Engineer: This site on 2-amino-4-hydroxy-6-hydroxymethyldihydropteridine pyrophosphokinase from Spirochaetia mixes greasy side chains with charges and exposed backbone. A binder has to cover the former while compensating polar groups for the water they lose.

The target is: MITAIVAVGSNIDPEENVEKTIELLKRDFPFVYASDFIRTEPDGYKDQPDFLNGAICLRTNFDRSQLELYLKDTEIKLGRVKGPIKAGPRTIDLDLVIWNGQVVHDDYRQKDYTRKPVDQLLKELNMRLADS

The starting nanobody is: QVQLVESGGGLVQAGGSLRLSCAASGSLSSPSIVGWYRQAPGKQRELVAAILAGGPTDYGDFVKGRFTISRGNAKNTVYLQMNSLSVEDTAVYYCAAEYITGTGPTEEYWGQGTQVTVSS

Modelled complex:
């Protein structure tokens, strides 16, 4: 199995939608472990509720493309709201950030609301990232 | 190269308790994840309890406070205390040690499993 870390964000019923997401992942993956979640101000479009942000470690026999498709399908299943503003409110955002010890999403390096939860999981798993 | 041996499974009446033990044959480093998984016939393998290298414990949602994972005084042993057992807990229970080292598949070591059967 491969270890993946997925960034999670929500500002529409965020506690409920994060809980639903974790429940769905636990049905499909043998190991699912979530970081603490933090409240953050919206990035970009400021006329929206605050986000709940965290990260989820999972282990999978999927390849990377299969996992990314699964995450997109999960966002759709939970009724992702897409308005005219791309940075607008989200039922759930799921982004693959760490794949098999490699950083695969720039938000890990650019956004504290992504980096901090991911770093918590790396520490708790005693997991090292691959050299860049 | 690490062997894991489970013990303590068996037949128990509903409401009863069992204690599962997992002994490792040796270790050169602490696993990233040490824990218990279970699999009932026709179902997917699911997490029961885990200890992460950093110290936190985690439990499957179905545990609901009934089970406790712990380390033994011998650093090569982990336990699963299982209380208030019900027929839905009937499964093969596997001990696992998982080493997440970075790139490539993680090194995973699994025991052969121990059967737990809960009768009504």
């Amino acid at each position: 199995m491969i270890t993946a870390i997925v960034a999670v964000g929500s500002n529409i019923d965020p506690e409920e939608n994060v809980e639903k997401t974790i429940e769905l992942l636990k049905r499909d993956f043998p190991f699912v472990y979530a970081s603490d979640f933090i409240r953050t101000e919206p990035d970009g479009y400021k006329d929206q509720p605050d986000f709940l942000n965290g990260a989820i470690c999972l282990r999978t026999n999927f390849d990377r493309s299969q996992l990314e498709l699964y995450l997109k399908d999960t966002e759709i299943k939970l009724g992702r709201v897409k308005g005219p503003i791309k940075a607008g409110p989200r039922t759930i955002d799921l982004d693959l950030v760490i794949w098999n010890g490699q950083v695969v999403h720039d938000d890990y390096r650019q956004k504290d609301y992504t980096r901090k939860p991911v770093d918590q999981l790396l520490k708790e798993l005693n997991m090292r990232l691959a050299d860049s | 190269q690490v062997q894991l041996v489970e013990s303590g499974g068996g037949l128990v009446q509903a409401g009863g308790s069992l204690r599962l033990s997992c002994a490792a044959s040796g270790s050169l480093s602490s696993p990233s994840i040490v824990g218990w998984y279970r699999q009932a016939p026709g179902k997917q393998r699911e997490l029961v309890a885990a200890i992460l290298a950093g110290g936190p414990t985690d439990y499957g949602d179905f545990v609901k406070g009934r089970f406790t994972i712990s380390r033994g005084n011998a650093k090569n042993t982990v336990y699963l205390q299982m209380n208030s057992l019900s027929v839905e807990d009937t499964a093969v229970y596997y001990c696992a040690a998982e080493y997440i080292t970075g790139t490539g598949p993680t090194e995973e070591y699994w025991g052969q499993g121990t059967q737990v059967t809960v009768s009504s």

Analyst: All structures and binding effects here are computed, not measured. Numbering runs sequentially along each chain, without an antibody scheme.

Engineer: Does T106→D in the binder's CDR3 reduce its affinity?

Analyst: No, it raises predicted affinity, and this variant becomes the current lead. Threonine only grazes the target. Aspartate hydrogen-bonds to target T3, pairs backbones with M1 and forms a salt bridge with R59. That probably outweighs the hydrogen bond lost between binder S32 and target L125.

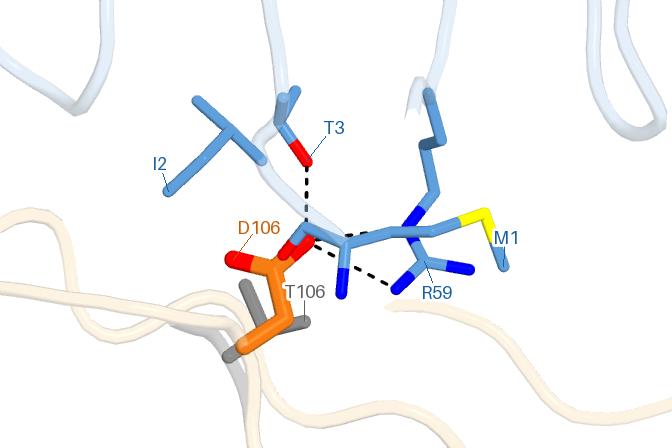
T106→D, with the old side chain gray, the new one orange, and target M1, I2, T3 and R59 blue. Only one of the repeated predictions is pictured each time, with dashes for its possible hydrogen bonds; a bond that most other predictions lack is treated as absent in the text.

Engineer: Does the binder bind better with P105→M and E108→V, both in CDR3?

Analyst: No, it is predicted to bind far worse. In the current lead, P105 brushes the target, while E108 bonds to target R59 and the M1 backbone. The variant cannot be placed reliably, so contacts offer no explanation, and neither mutation can be blamed alone.

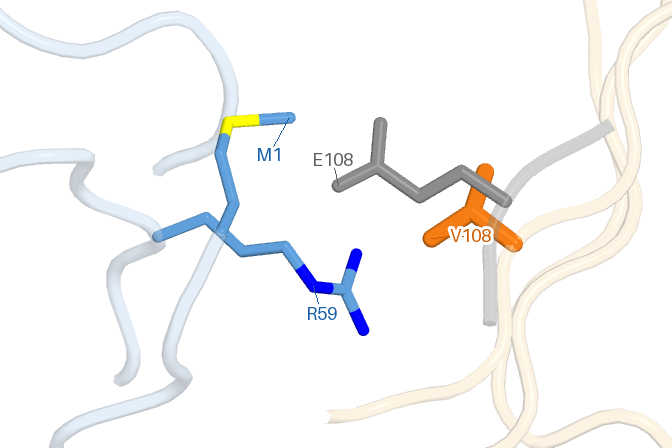
E108→V beside target M1 and R59.

Engineer: Does the D106→Y variant still hold onto the target as well?

Analyst: No, it is expected to hold on less well. Tyrosine lies against target M1 and I2 but gives up the T3 hydrogen bond and R59 salt bridge. New backbone bonds elsewhere apparently fail to compensate.

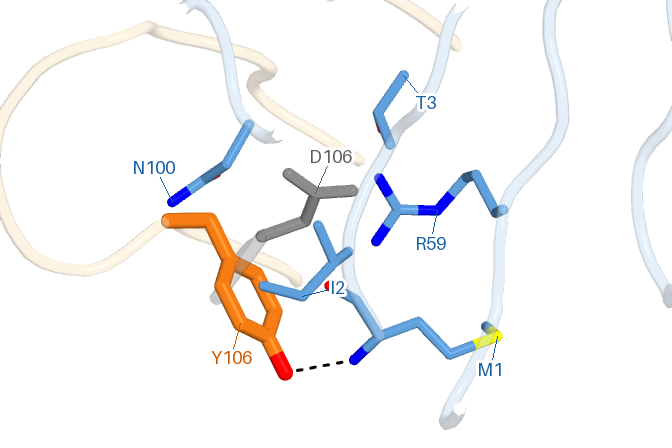
D106→Y near target M1, I2, T3 and R59.

Engineer: If the current lead acquires S32→N in CDR1, which way does binding move?

Analyst: Sharply upward in the prediction, so the mutation is kept. Serine hardly reaches target L125, whereas asparagine hydrogen-bonds to the backbone of L125 and N126. Its longer amide probably spans the gap to this helix end.

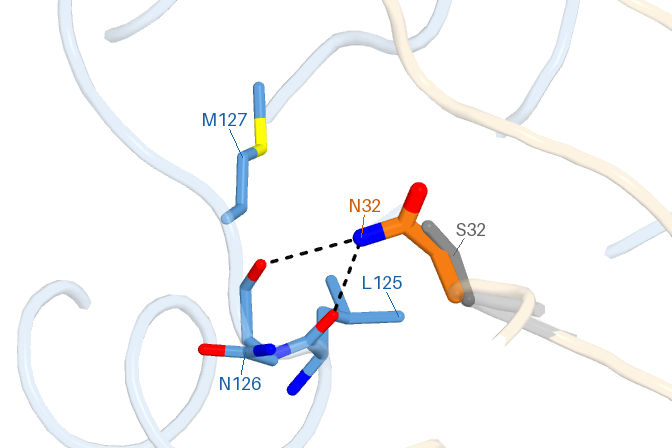
S32→N beside target L125, N126 and M127.

Engineer: Does a variant with D58→T in CDR2 and G104→H in CDR3 bind more tightly?

Analyst: No, modelled binding is essentially unchanged, and neither is kept. Threonine rests against target Y33 as aspartate does, and histidine, like glycine, only skims target N100. This suggests that position 58 can do without its charge.

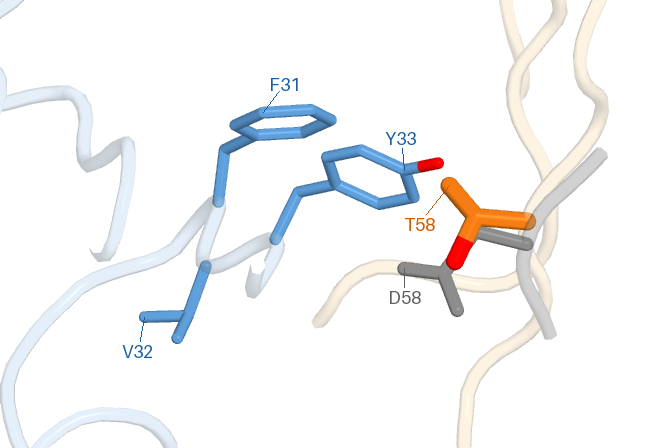
D58→T beside target F31, V32 and Y33.

Engineer: Does P56→E in CDR2 reduce affinity?

Analyst: Yes, computed affinity falls. Both side chains lie against target E124, but glutamate brings a negative charge close to that acid, and they probably repel.

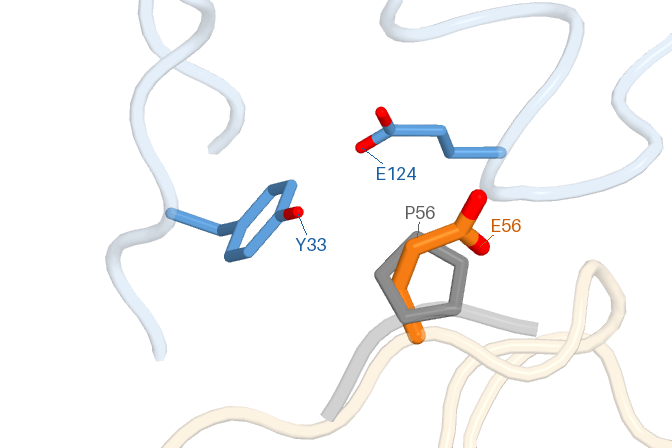
P56→E near target Y33 and E124.

Engineer: Is binding better with D58→Y?

Analyst: No, it is predicted to be much worse. Tyrosine keeps the contact with target Y33 and adds hydrogen bonds to K26 and the V32 backbone, while binder E108 loses its packing against target R59. These contacts do not explain so large a drop.

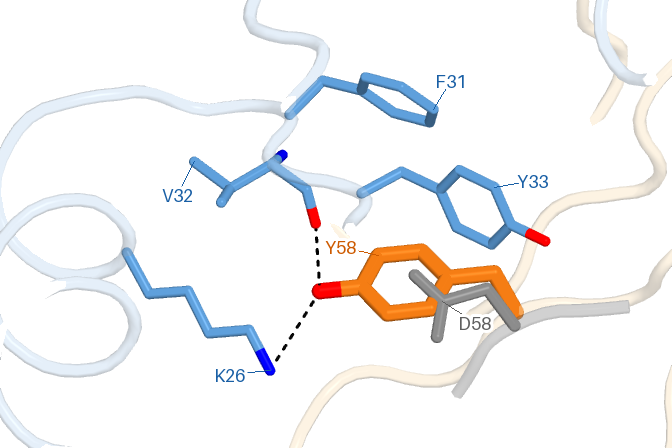
D58→Y among target K26, F31, V32 and Y33.

Engineer: Does the G54→R variant, in CDR2, hold on as well as before?

Analyst: Yes, just as well in the model, so the current lead stands. The backbone hydrogen bond to target E124 survives, and arginine's added packing against E124 and N126 brings no evident benefit.

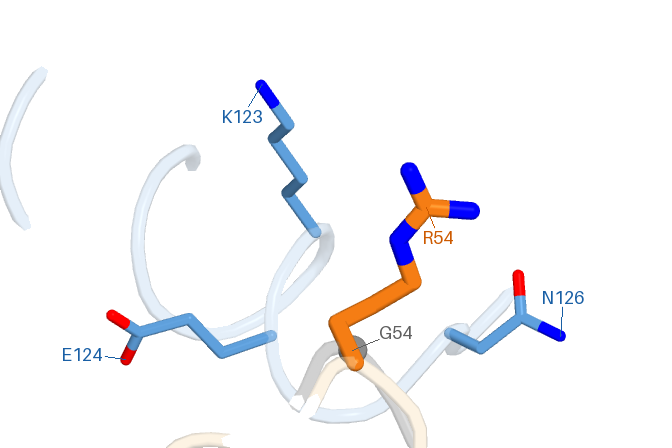
G54→R near target K123, E124 and N126.

Engineer: Suppose the current lead acquires P56→N and D106→N. Where does binding go?

Analyst: Downward, by prediction. Binder N56 trades packing for hydrogen bonds to target Y33 and E124. Binder N106 keeps its bonds to target M1 and T3 but, being neutral, loses the R59 salt bridge. That is a plausible cause, though the mutations are not separated.

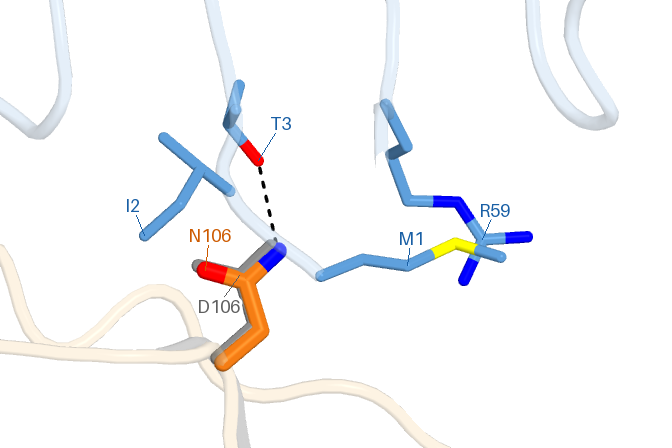
D106→N beside target M1, I2, T3 and R59.

Engineer: Does the D106→T variant bind more tightly than the current lead?

Analyst: No, predicted binding is far weaker. The restored threonine hydrogen-bonds to target M1 and T3 but cannot form a salt bridge with R59. Tyrosine and asparagine lack that bridge too, which points to the charge as aspartate's advantage.

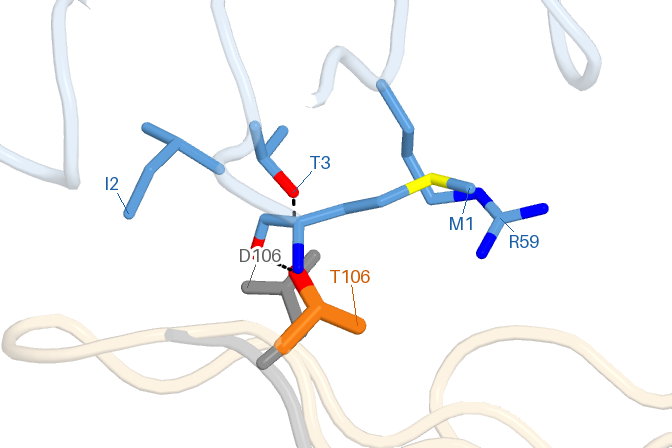
D106→T beside target M1, I2, T3 and R59.

Engineer: Does I33→L in CDR1 lower affinity?

Analyst: Yes, it lowers modelled affinity. Isoleucine touches both target F31 and L125, while leucine retains only F31. The side chains are the same size, so the position of the branch probably matters.

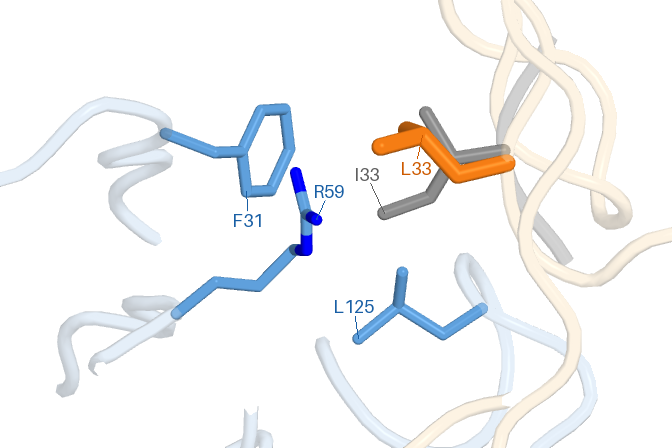
I33→L among target F31, R59 and L125.

Engineer: Does the binder do better with E98→G and I100→W in CDR3?

Analyst: No, far worse in the prediction. Glycine removes a salt bridge to target R59, and tryptophan lies against target F31 and R59 instead of T3 and M127. Binder I33, L47 and D106 also lose contacts. Lost charge, added bulk or both could be responsible.

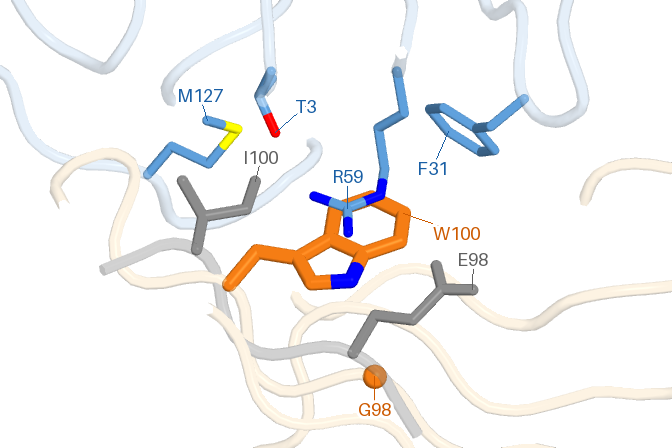
E98→G and I100→W with target T3, F31, R59 and M127.

Engineer: Does the G102→F variant, also in CDR3, keep its hold?

Analyst: Yes, it is expected to hold about equally well, and is not carried forward. Glycine makes only glancing contact, while phenylalanine settles against target G101, L129 and A130. Covering that extra surface seems to add little.

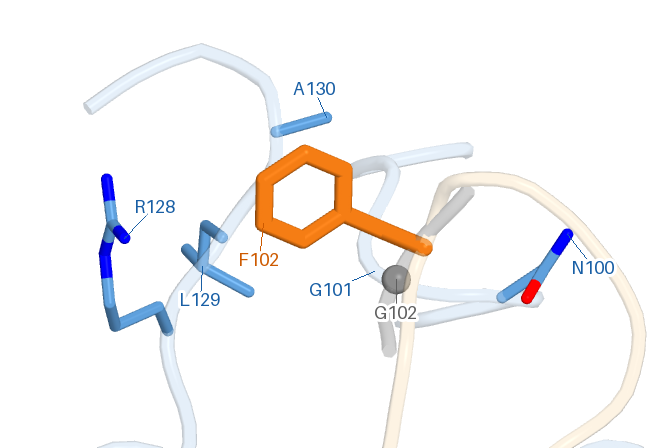
G102→F near target N100, G101, L129 and A130.

Engineer: Which way would binding move with L52→I in CDR2?

Analyst: Steeply downward, as computed. Isoleucine keeps leucine's contacts with target Y33, E124 and L125 and adds F31, but binder G54 loses its backbone bond to target E124. Branching nearer the backbone may disturb the loop.

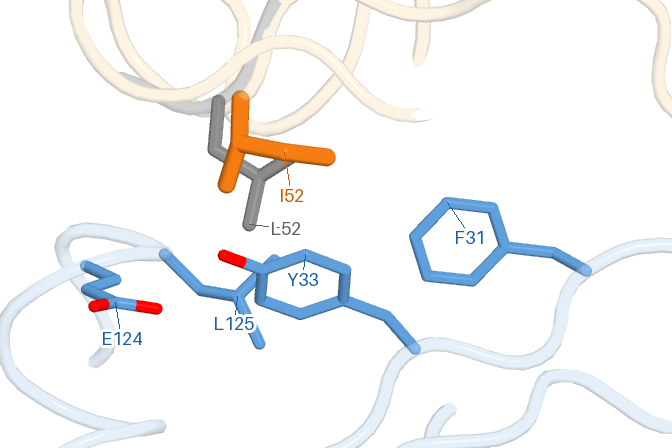
L52→I among target F31, Y33, E124 and L125.

Engineer: Does a variant with E107→P and E108→V in CDR3 bind more tightly?

Analyst: Yes, it is predicted to, and it becomes the current lead. Binder E107 has no lasting contact, E108 forms a salt bridge with target R59, and both replacements merely brush that arginine. However, the backbone of binder Y99 now bonds to R59, and binder L52 and I100 gain packing against target F31 and L125, respectively. The pair may reshape the loop favorably. E108→V fares badly alongside P105→M, so the accompanying mutation seems to matter.

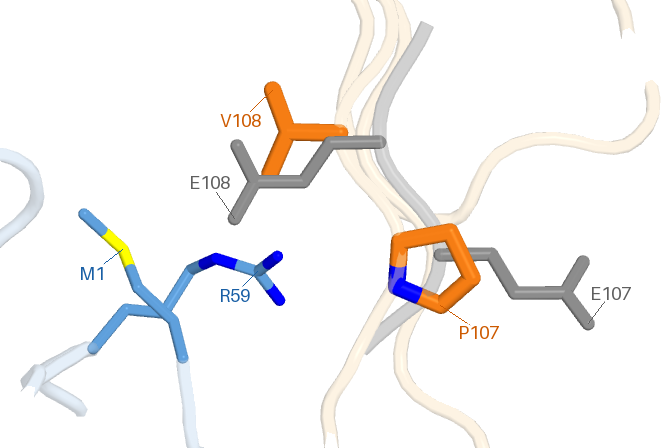
E107→P and E108→V near target M1 and R59.

Engineer: Does L52→F reduce affinity?

Analyst: Yes, predicted affinity drops greatly. Phenylalanine meets target F31, Y33 and L125 just as leucine does, so the contacts do not explain it. Together with the isoleucine result, it suggests a space that is selective about shape.

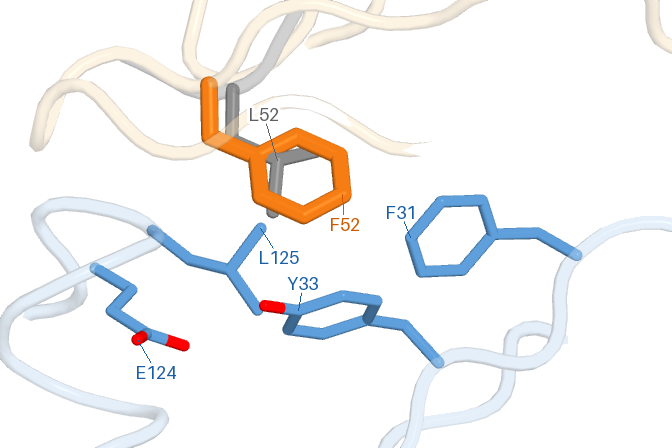
L52→F among target F31, Y33, E124 and L125.

Engineer: Does the binder bind better with I33→R?

Analyst: No, modelled binding is far worse. Like leucine, arginine keeps target F31 but loses L125, and its charge probably suits this greasy patch poorly. Binder L52 also loses target F31, and binder D61 loses its salt bridge to target K26.

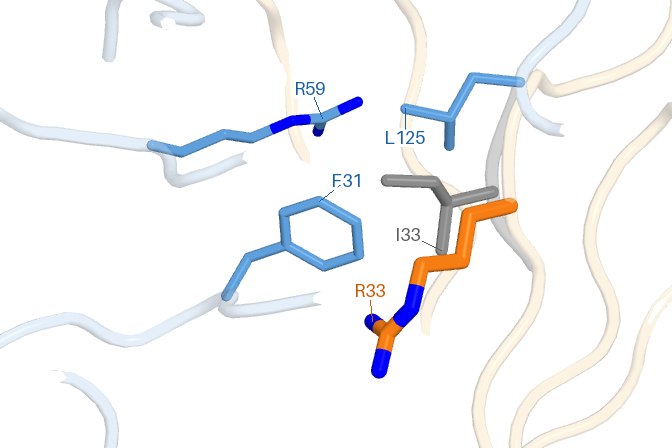
I33→R among target F31, R59 and L125.

Engineer: Which design comes out best overall?

Analyst: The one carrying S32→N, T106→D, E107→P and E108→V. It is predicted to bind far better than the start, with a confidently modelled interface.

Its sequence is: QVQLVESGGGLVQAGGSLRLSCAASGSLSSPNIVGWYRQAPGKQRELVAAILAGGPTDYGDFVKGRFTISRGNAKNTVYLQMNSLSVEDTAVYYCAAEYITGTGPDPVYWGQGTQVTVSS

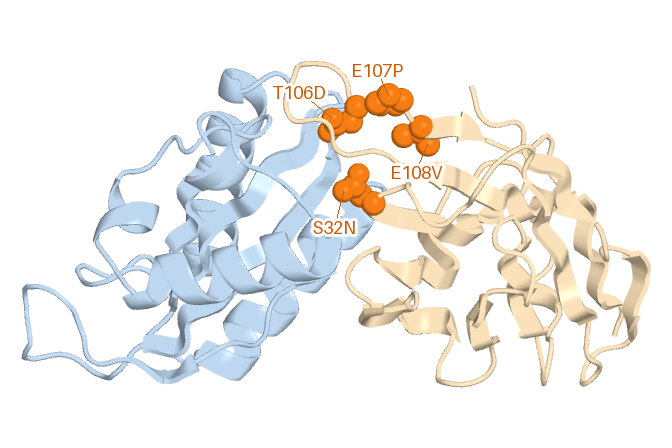
The whole final complex, with the target pale blue, the binder pale orange and side chains that differ from the start as orange spheres.

Engineer: What does this target want from a binder?

Analyst: The predictions favor a closely fitted hydrophobic center, with binder I33 and L52 against target F31 and L125. Around it, binder I100 covers target T3, L125 and M127, and framework Y37 and L47 meet target P30 and F31. For the polar contacts, they favor aspartate at binder position 106, which joins E98 in pairing with target R59, and asparagine at 32 to reach the target backbone at L125 and N126. The best design also keeps the bonds from binder G54 to target E124 and from binder D61 to target K26.

They disfavor a neutral residue at binder position 106, an acid at 56, tyrosine at 58, and the tested changes of shape at 33 and 52, even a swap between leucine and isoleucine. Arginine at 54 and phenylalanine at 102 are tolerated without gain. Matching shape and charge appears to count for more here than adding contacts.